Side-chain substitutions in a nanobody against a Brevundimonas dehydratase

The starting design is a 120-residue nanobody that rests all three binding loops (CDR1, CDR2 and CDR3) on a patch of helices and strands in its target, 4a-hydroxytetrahydrobiopterin dehydratase from Brevundimonas. Structures and binding effects alike are computed here, not measured.

Target sequence: MVQPIPPSDIADAVAALEHWRYDPERRAIHRSLVFPGFVQALAAMVEIGFAAERANHHPEWFNVYDRLDIWLTTHDADGLSEKDLDLARSVDRLVAGRLATA

Starting design: QVKLQQSGGGLVQPGGSLRLSCAASESISSSYEMGWYRQAPGNQRELVATIYSDGLTFYADSVKGRFTISRDNAKNTVYLQMNNLEPGDTAVYYCNLYVISRTAPPSDYWGQGTQVTVSS

Structure prediction before any mutation:
């Protein structure tokens, strides 16, 4: 059984994630990623997909060309759980150094 | 484009209080967070306090118990009440509005900055 992060702890938990923002409407954490091009975005999605499968926890995401938006949430918890935070950290490690420069 | 207009700030003695305001030029119907960052000379900008569109709040450890963020939805304005100010609170304070959209890139708006100086 997956334990939900209590509502009173959500803001602190998300603040510990440097690159993720809380999306109250989806009860999810969100990161928008911009890659140098489509193939780099696709390659990252494949790598994130393998990490998600190993964790048995999968993102909701949207890709248009070089942009990838990722939402992480836990349906069984009706909100955030530690699985979301763990996968967020894995995504950050996987994409480090691979994004388009601002 | 949303524009953020900051007001407040100034010079205050240690232990004093200040109230900062940040008004958005329009209401935001999407998920957002709105709050305050600060930057002292020679330092990186740091998050101070934020309020989410659902009313949740966050405070940095260095300001908990001394600062309070609040929102007036009718005026599209957030306020930062800063009590028991310390010299370490001296910085330029920037209002930030971050809006999440499913159909477009997130929008990241910044105010012009307001100097807060705590000096004996």
């Amino acid at each position: 059984m997956v334990q939900p992060i209590p509502p009173s702890d959500i803001a602190d938990a998300v603040a510990a994630l440097e690159h993720w923002r809380y999306d109250p409407e989806r009860r999810a954490i969100h990161r928008s990623l911009v890659f140098p091009g489509f193939v780099q975005a696709l390659a990252a999605m494949v790598e994130i997909g393998f990490a998600a499968e190993r964790a048995n926890h999968h993102p909701e995401w949207f890709n248009v060309y070089d942009r990838l938006d990722i939402w992480l949430t836990t349906h069984d918890a009706d909100g955030l759980s530690e699985k979301d935070l763990d996968l967020a950290r894995s995504v950050d490690r996987l994409v480090a150094g691979r994004l388009a420069t601002a | 484009q949303v524009k953020l207009q900051q007001s407040g700030g100034g010079l205050v003695q240690p232990g004093g209080s200040l109230r900062l305001s940040c008004a958005a030029s329009e209401s935001i119907s999407s998920s957002y967070e709105m709050g305050w960052y600060r930057q002292a000379p020679g330092n990186q900008r740091e998050l101070v306090a934020t309020i989410y569109s659902d009313g949740l709040t966050f405070y940095a450890d260095s300001v908990k118990g001394r600062f309070t963020i609040s929102r007036d939805n009718a005026k599209n304005t957030v306020y930062l009440q800063m009590n028991n100010l310390e010299p370490g609170d001296t910085a330029v304070y920037y209002c930030n509005l971050y809006v999440i959209s499913r159909t477009a890139p997130p929008s990241d708006y910044w105010g012009q900055g307001t100097q807060v100086t705590v000096s004996s």

Numbering runs sequentially along each chain, not by an antibody scheme. In the binder's CDR1, S31 hydrogen bonds to target D23 and the backbone of target E25, while E33 forms a salt bridge with target R21. CDR2 lays Y52, D54, L56 and F58 across the target's I10 to A15 stretch and its Y22 and P24, and framework K64 pairs with target D12. In CDR3, Y98, I100, P105 and P106 lie against the target's strands.

Each mutant is made from, and compared with, the best design so far, called the template. Substitutions are always in the binder.

What does F58N do in CDR2?

Result: The mutant ranks about level with the template and is not kept. Phenylalanine lies against target A11, D12 and A15, whereas the smaller asparagine reaches only A11. Binder E33 also stops packing against target R21, but these losses appear to cost little.

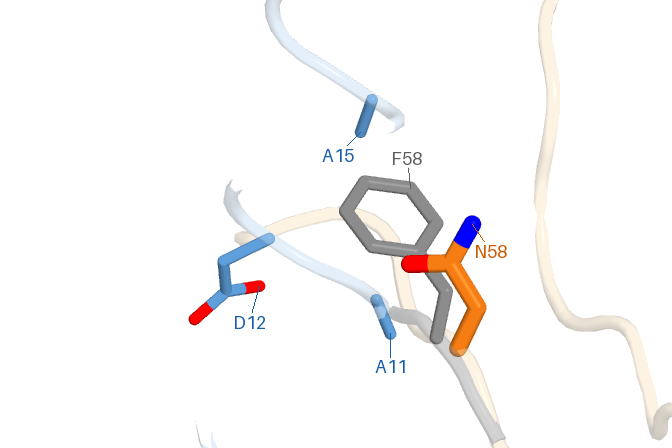
F58N beside target A11, D12 and A15, with the old side chain gray, the new one orange and target residues blue. Only one of the repeated predictions is pictured each time, with dashes for its possible hydrogen bonds; the text goes by what most predictions agree on, which may be fewer bonds.

How does Y98L fare in CDR3?

Result: It scores far below the template. Tyrosine rests against target R21, and with leucine the binder has no reliable modelled placement. A flat ring may support the arginine in a way that a shorter, branched side chain cannot.

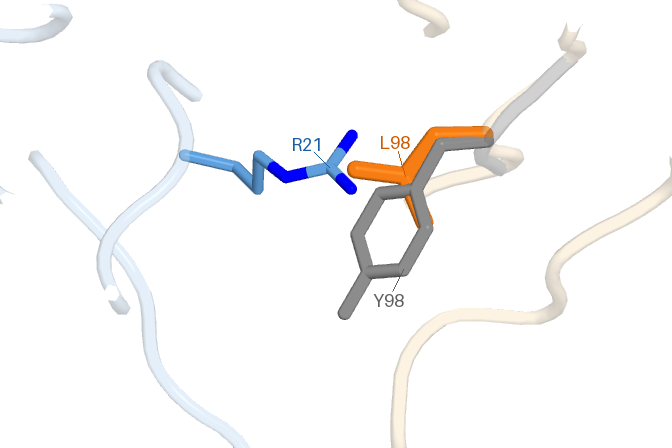
Y98L laid onto the earlier design's pose, with target R21.

What follows from I100H, in the same loop?

Result: This mutant ranks lower. Isoleucine contacts target D23 and H30; histidine keeps D23, loses H30 and hydrogen bonds to the backbone of target Y22. Elsewhere, binder Y52 gains contact with target P24 and binder R102 pairs with target E25, while binder S31 stops packing against target D23. The new interactions apparently do not repay the lost fit.

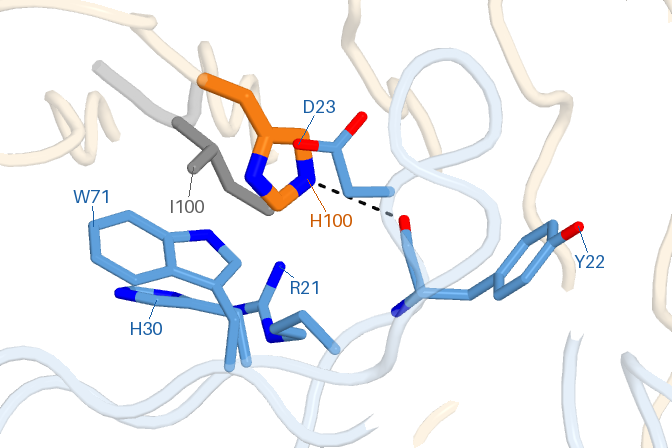
I100H among target R21, Y22, D23, H30 and W71.

What is the effect of P106S, further along CDR3?

Result: The substitution is expected to hurt greatly. Proline sits against target S32, and the serine mutant cannot be placed with confidence. Proline's ring restricts the backbone, so it may shape the loop as well as supply a contact.

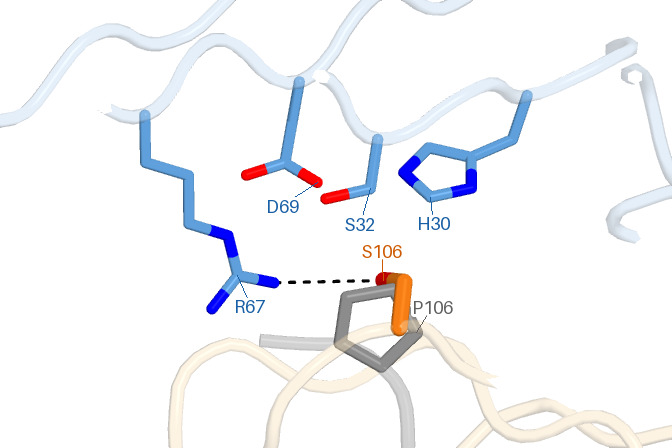
P106S with target H30, S32, R67 and D69.

How does S30G compare, in CDR1?

Result: It comes out ahead in the prediction and becomes the template. Serine and glycine both only graze target E25, so contacts do not explain the gain. Glycine allows more backbone shapes and may help the loop settle.

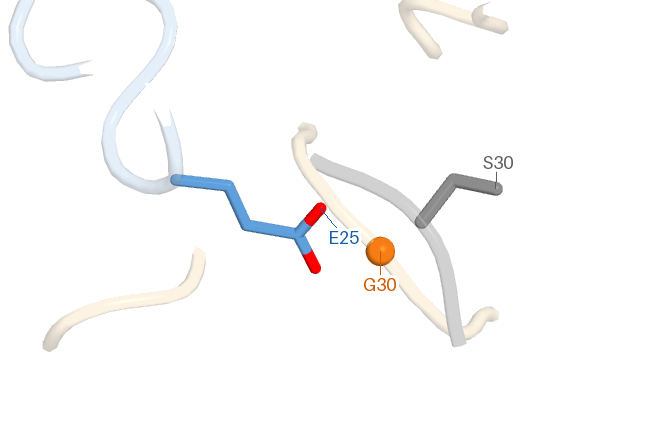
S30G near target E25.

What happens next door with S31Y?

Result: The mutant ranks far lower. Serine nestles against target D23 and E25, hydrogen bonding to the former and to the backbone of the latter. With tyrosine, no dependable arrangement emerges, plausibly because the ring is too large for this spot.

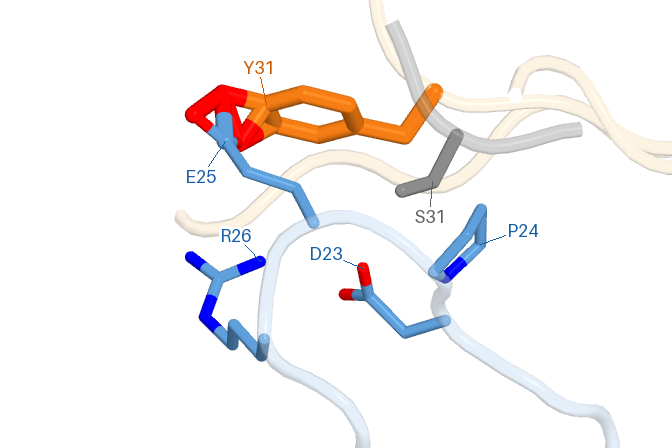
S31Y with target D23, P24, E25 and R26.

What does L56F bring to CDR2?

Result: It scores far below the template. Leucine fits against target I10 and Y22, while phenylalanine leaves both and meets target P7. Since both side chains are hydrophobic, shape is the likely difference.

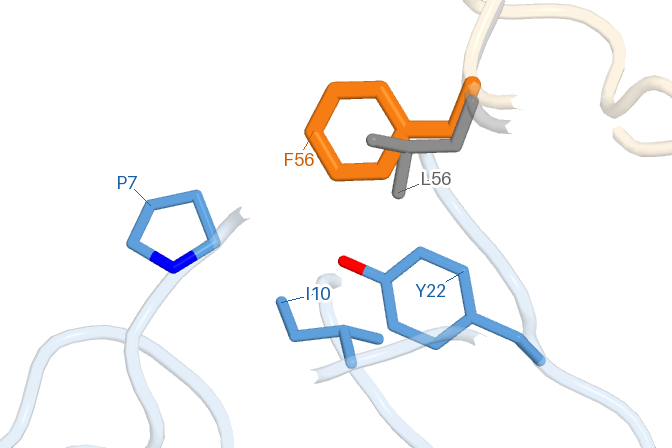
L56F with target P7, I10 and Y22.

How does CDR3 respond to T103Y?

Result: This mutant ranks higher, and the template now carries S30G and T103Y. Threonine has no lasting contact with the target. Tyrosine lies against target F62, and its backbone hydrogen bonds to target R67. Pairing two aromatic rings probably helps by extending the interface across the strands.

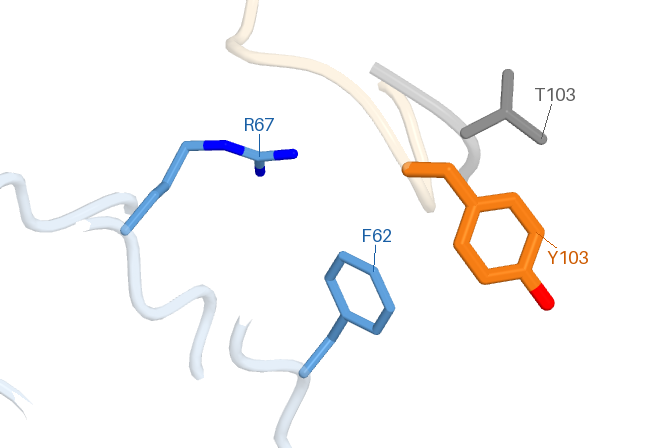
T103Y with target F62 and R67.

What about S53L in CDR2?

Result: It falls far behind in the prediction. Serine just brushes target P24, whereas leucine presses against target E25. Binder I100 gains contact with target W71. Binder S31 shifts its packing from target D23 to E25 and loses its hydrogen bond to the E25 backbone, suggesting that the added bulk disturbs CDR1's fit.

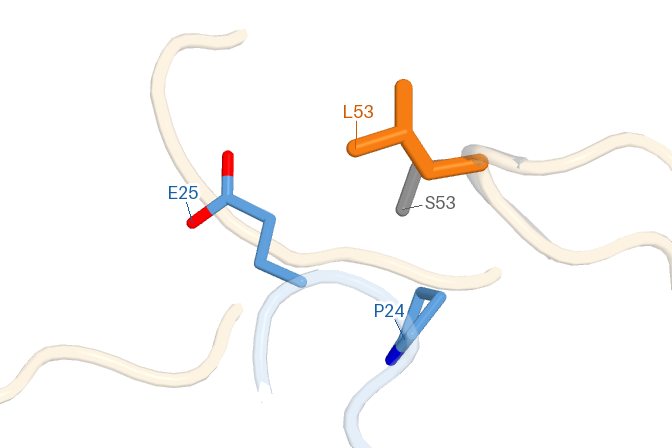
S53L with target P24 and E25.

Back in CDR1, what does G30Y do?

Result: The substitution is expected to hurt, so glycine stays. Glycine lightly touches target E25, and tyrosine finds no stable partner. Taken with the serine comparison, this suggests that backbone freedom or small size matters here.

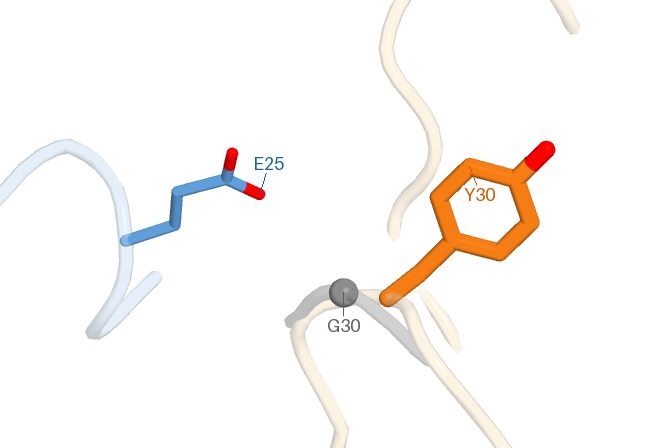
G30Y near target E25.

How does S31R fare?

Result: It ranks far lower. Serine hydrogen bonds to target D23 and the E25 backbone, while the arginine mutant's position on the target is uncertain. A positive charge might seem suited to these acidic residues, but arginine, like tyrosine, is probably too big.

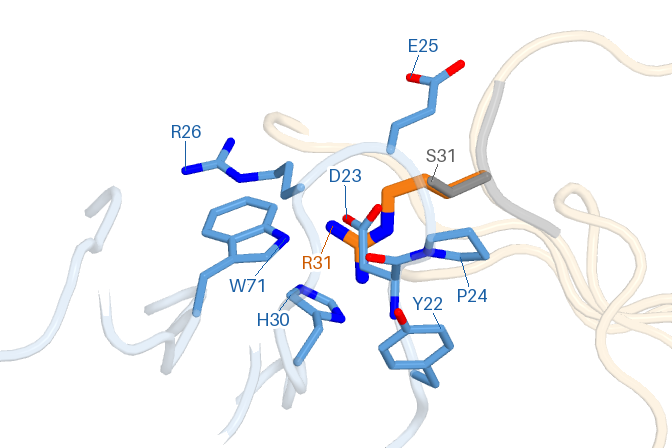
S31R laid onto the earlier design's pose, with target residues including D23, P24, E25 and R26.

What comes of D54N in CDR2?

Result: The prediction is essentially unchanged, and the template stays. Aspartate and asparagine are similar in shape and both rest on target P24, so the negative charge seems dispensable.

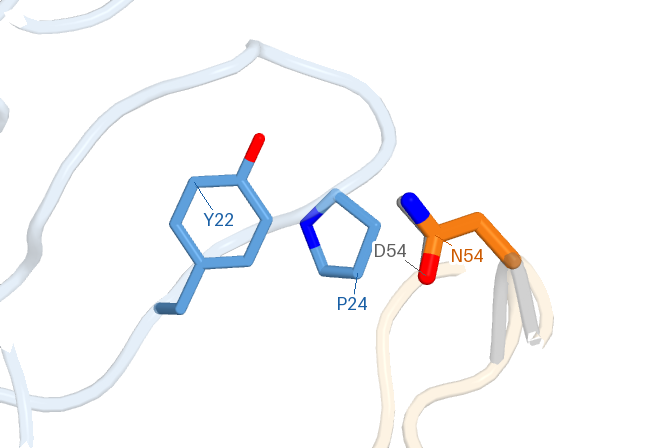
D54N with target Y22 and P24.

What is the effect of S107A in CDR3?

Result: The mutant scores about even with the template and is not adopted. Neither side chain holds a contact with the target, which fits the small consequence of removing the hydroxyl.

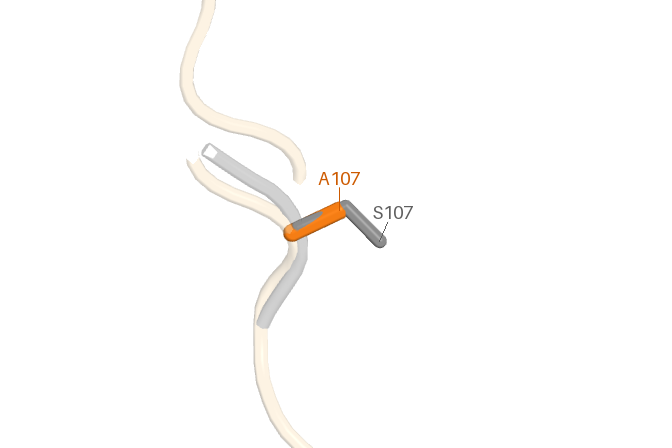
S107A, with no target residue close enough to be drawn.

How does F58Y compare, in CDR2?

Result: It scores above the template and is carried forward with S30G and T103Y. Both rings cover target A11, D12 and A15, so the contacts leave the gain unexplained. Asparagine was roughly neutral here on an earlier template; perhaps tyrosine benefits from combining a broad ring with a polar tip.

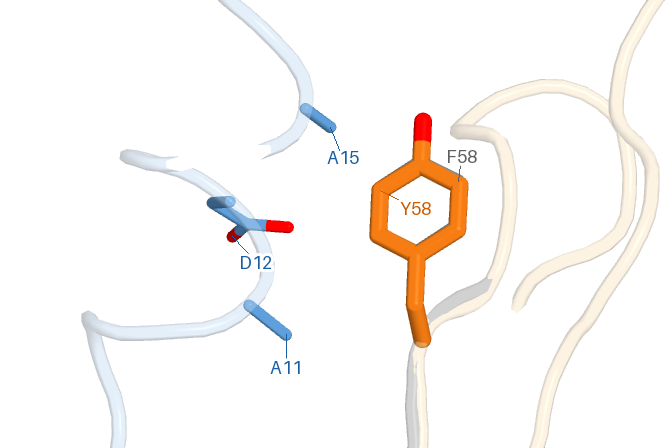
F58Y with target A11, D12 and A15.

What does D108E do in CDR3?

Result: It ranks about the same, leaving the template unchanged. Aspartate makes no consistent contact, while the longer glutamate forms a salt bridge with target R21. The cost of shedding water and ordering a flexible side chain may cancel the attraction.

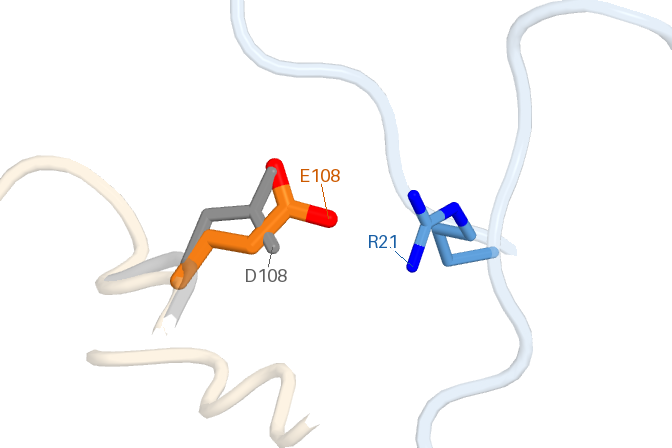
D108E with target R21.

And A104R, in the same loop?

Result: The substitution is expected to make little difference and is not kept. Alanine and arginine both only skim target R67, so the added length and charge probably stay mostly in solvent.

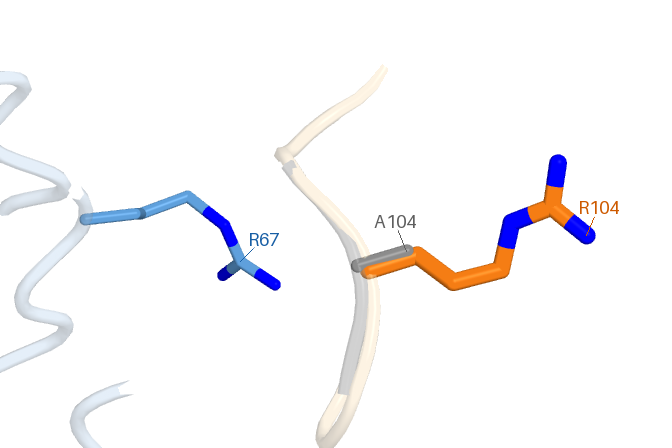
A104R near target R67.

What happens with Y52F in CDR2?

Result: The mutant roughly ties with the template, which keeps tyrosine. Tyrosine contacts target Y22 and P24, and phenylalanine retains only Y22. The hydroxyl and the P24 contact appear to contribute little.

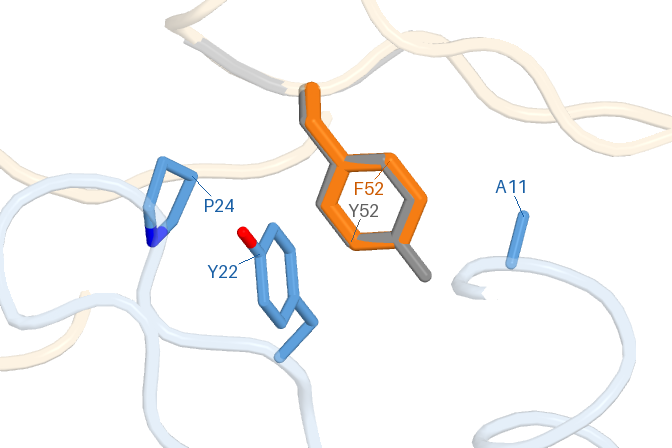
Y52F with target A11, Y22 and P24.

How does S107A fare now that the template includes F58Y?

Result: Again it comes out about level and is set aside. As before, neither serine nor alanine engages the target steadily.

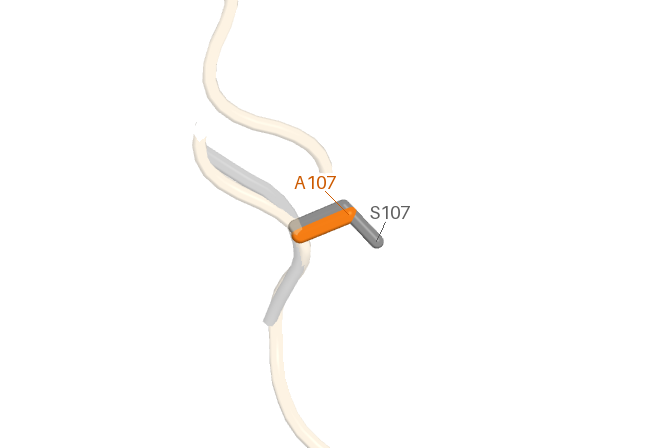
S107A, with no target residue near enough to show.

What follows from D54P in CDR2?

Result: This mutant ranks far lower. Aspartate rests on target P24, but proline holds no contact, and binder Y52 loses P24 too. Binder S31 shifts its packing from target D23 to E25, while binder E33 gains packing against target R21 and a hydrogen bond to the target's Y22 backbone. Since asparagine was tolerated, proline's backbone constraint is a likelier cause than the lost charge.

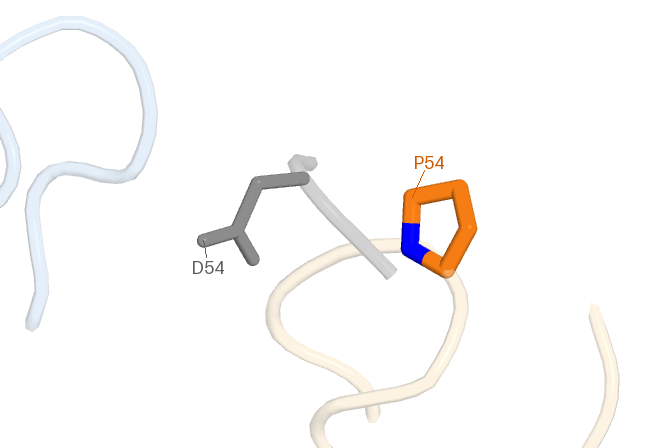
D54P with the old binder laid onto the new pose and no target residue close enough to be drawn.

The best design overall carries S30G, F58Y and T103Y. It ranks far higher than the starting design, and its interface is predicted with confidence.

Final design: QVKLQQSGGGLVQPGGSLRLSCAASESISGSYEMGWYRQAPGNQRELVATIYSDGLTYYADSVKGRFTISRDNAKNTVYLQMNNLEPGDTAVYYCNLYVISRYAPPSDYWGQGTQVTVSS

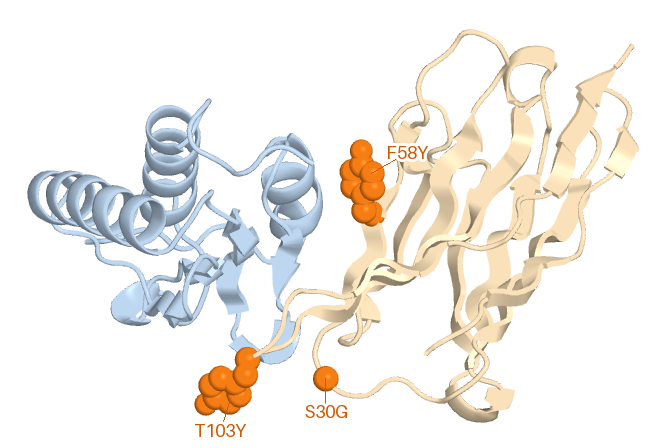
The final complex, with the target pale blue, the binder pale orange and side chains that differ from the start as orange spheres.

Against this target, the predictions favor small binder residues around the target's D23 to E25 segment: glycine at 30, a hydrogen-bonding serine at 31 and serine at 53. In CDR2 they favor leucine at 56 against target I10, A11 and Y22, and tyrosine at 58 over target A11, D12 and A15. Binder position 52 accepts tyrosine or phenylalanine, and 54 accepts aspartate or asparagine.

Along the strands, they favor binder Y98 on target R21, I100 on target D23 and H30, Y103 on target F62 and P106 on target S32. Binder E33 and K64 retain their salt bridges to target R21 and D12, and binder P105 still meets target R67, though no mutant tests these positions directly.

The substitutions tried at binder positions 104, 107 and 108 offer little predicted benefit, even when one adds a salt bridge. The changes to avoid, on these predictions, are bulk at 30, 31 or 53, proline at 54, phenylalanine at 56, leucine at 98, histidine at 100 and serine in place of the proline at 106.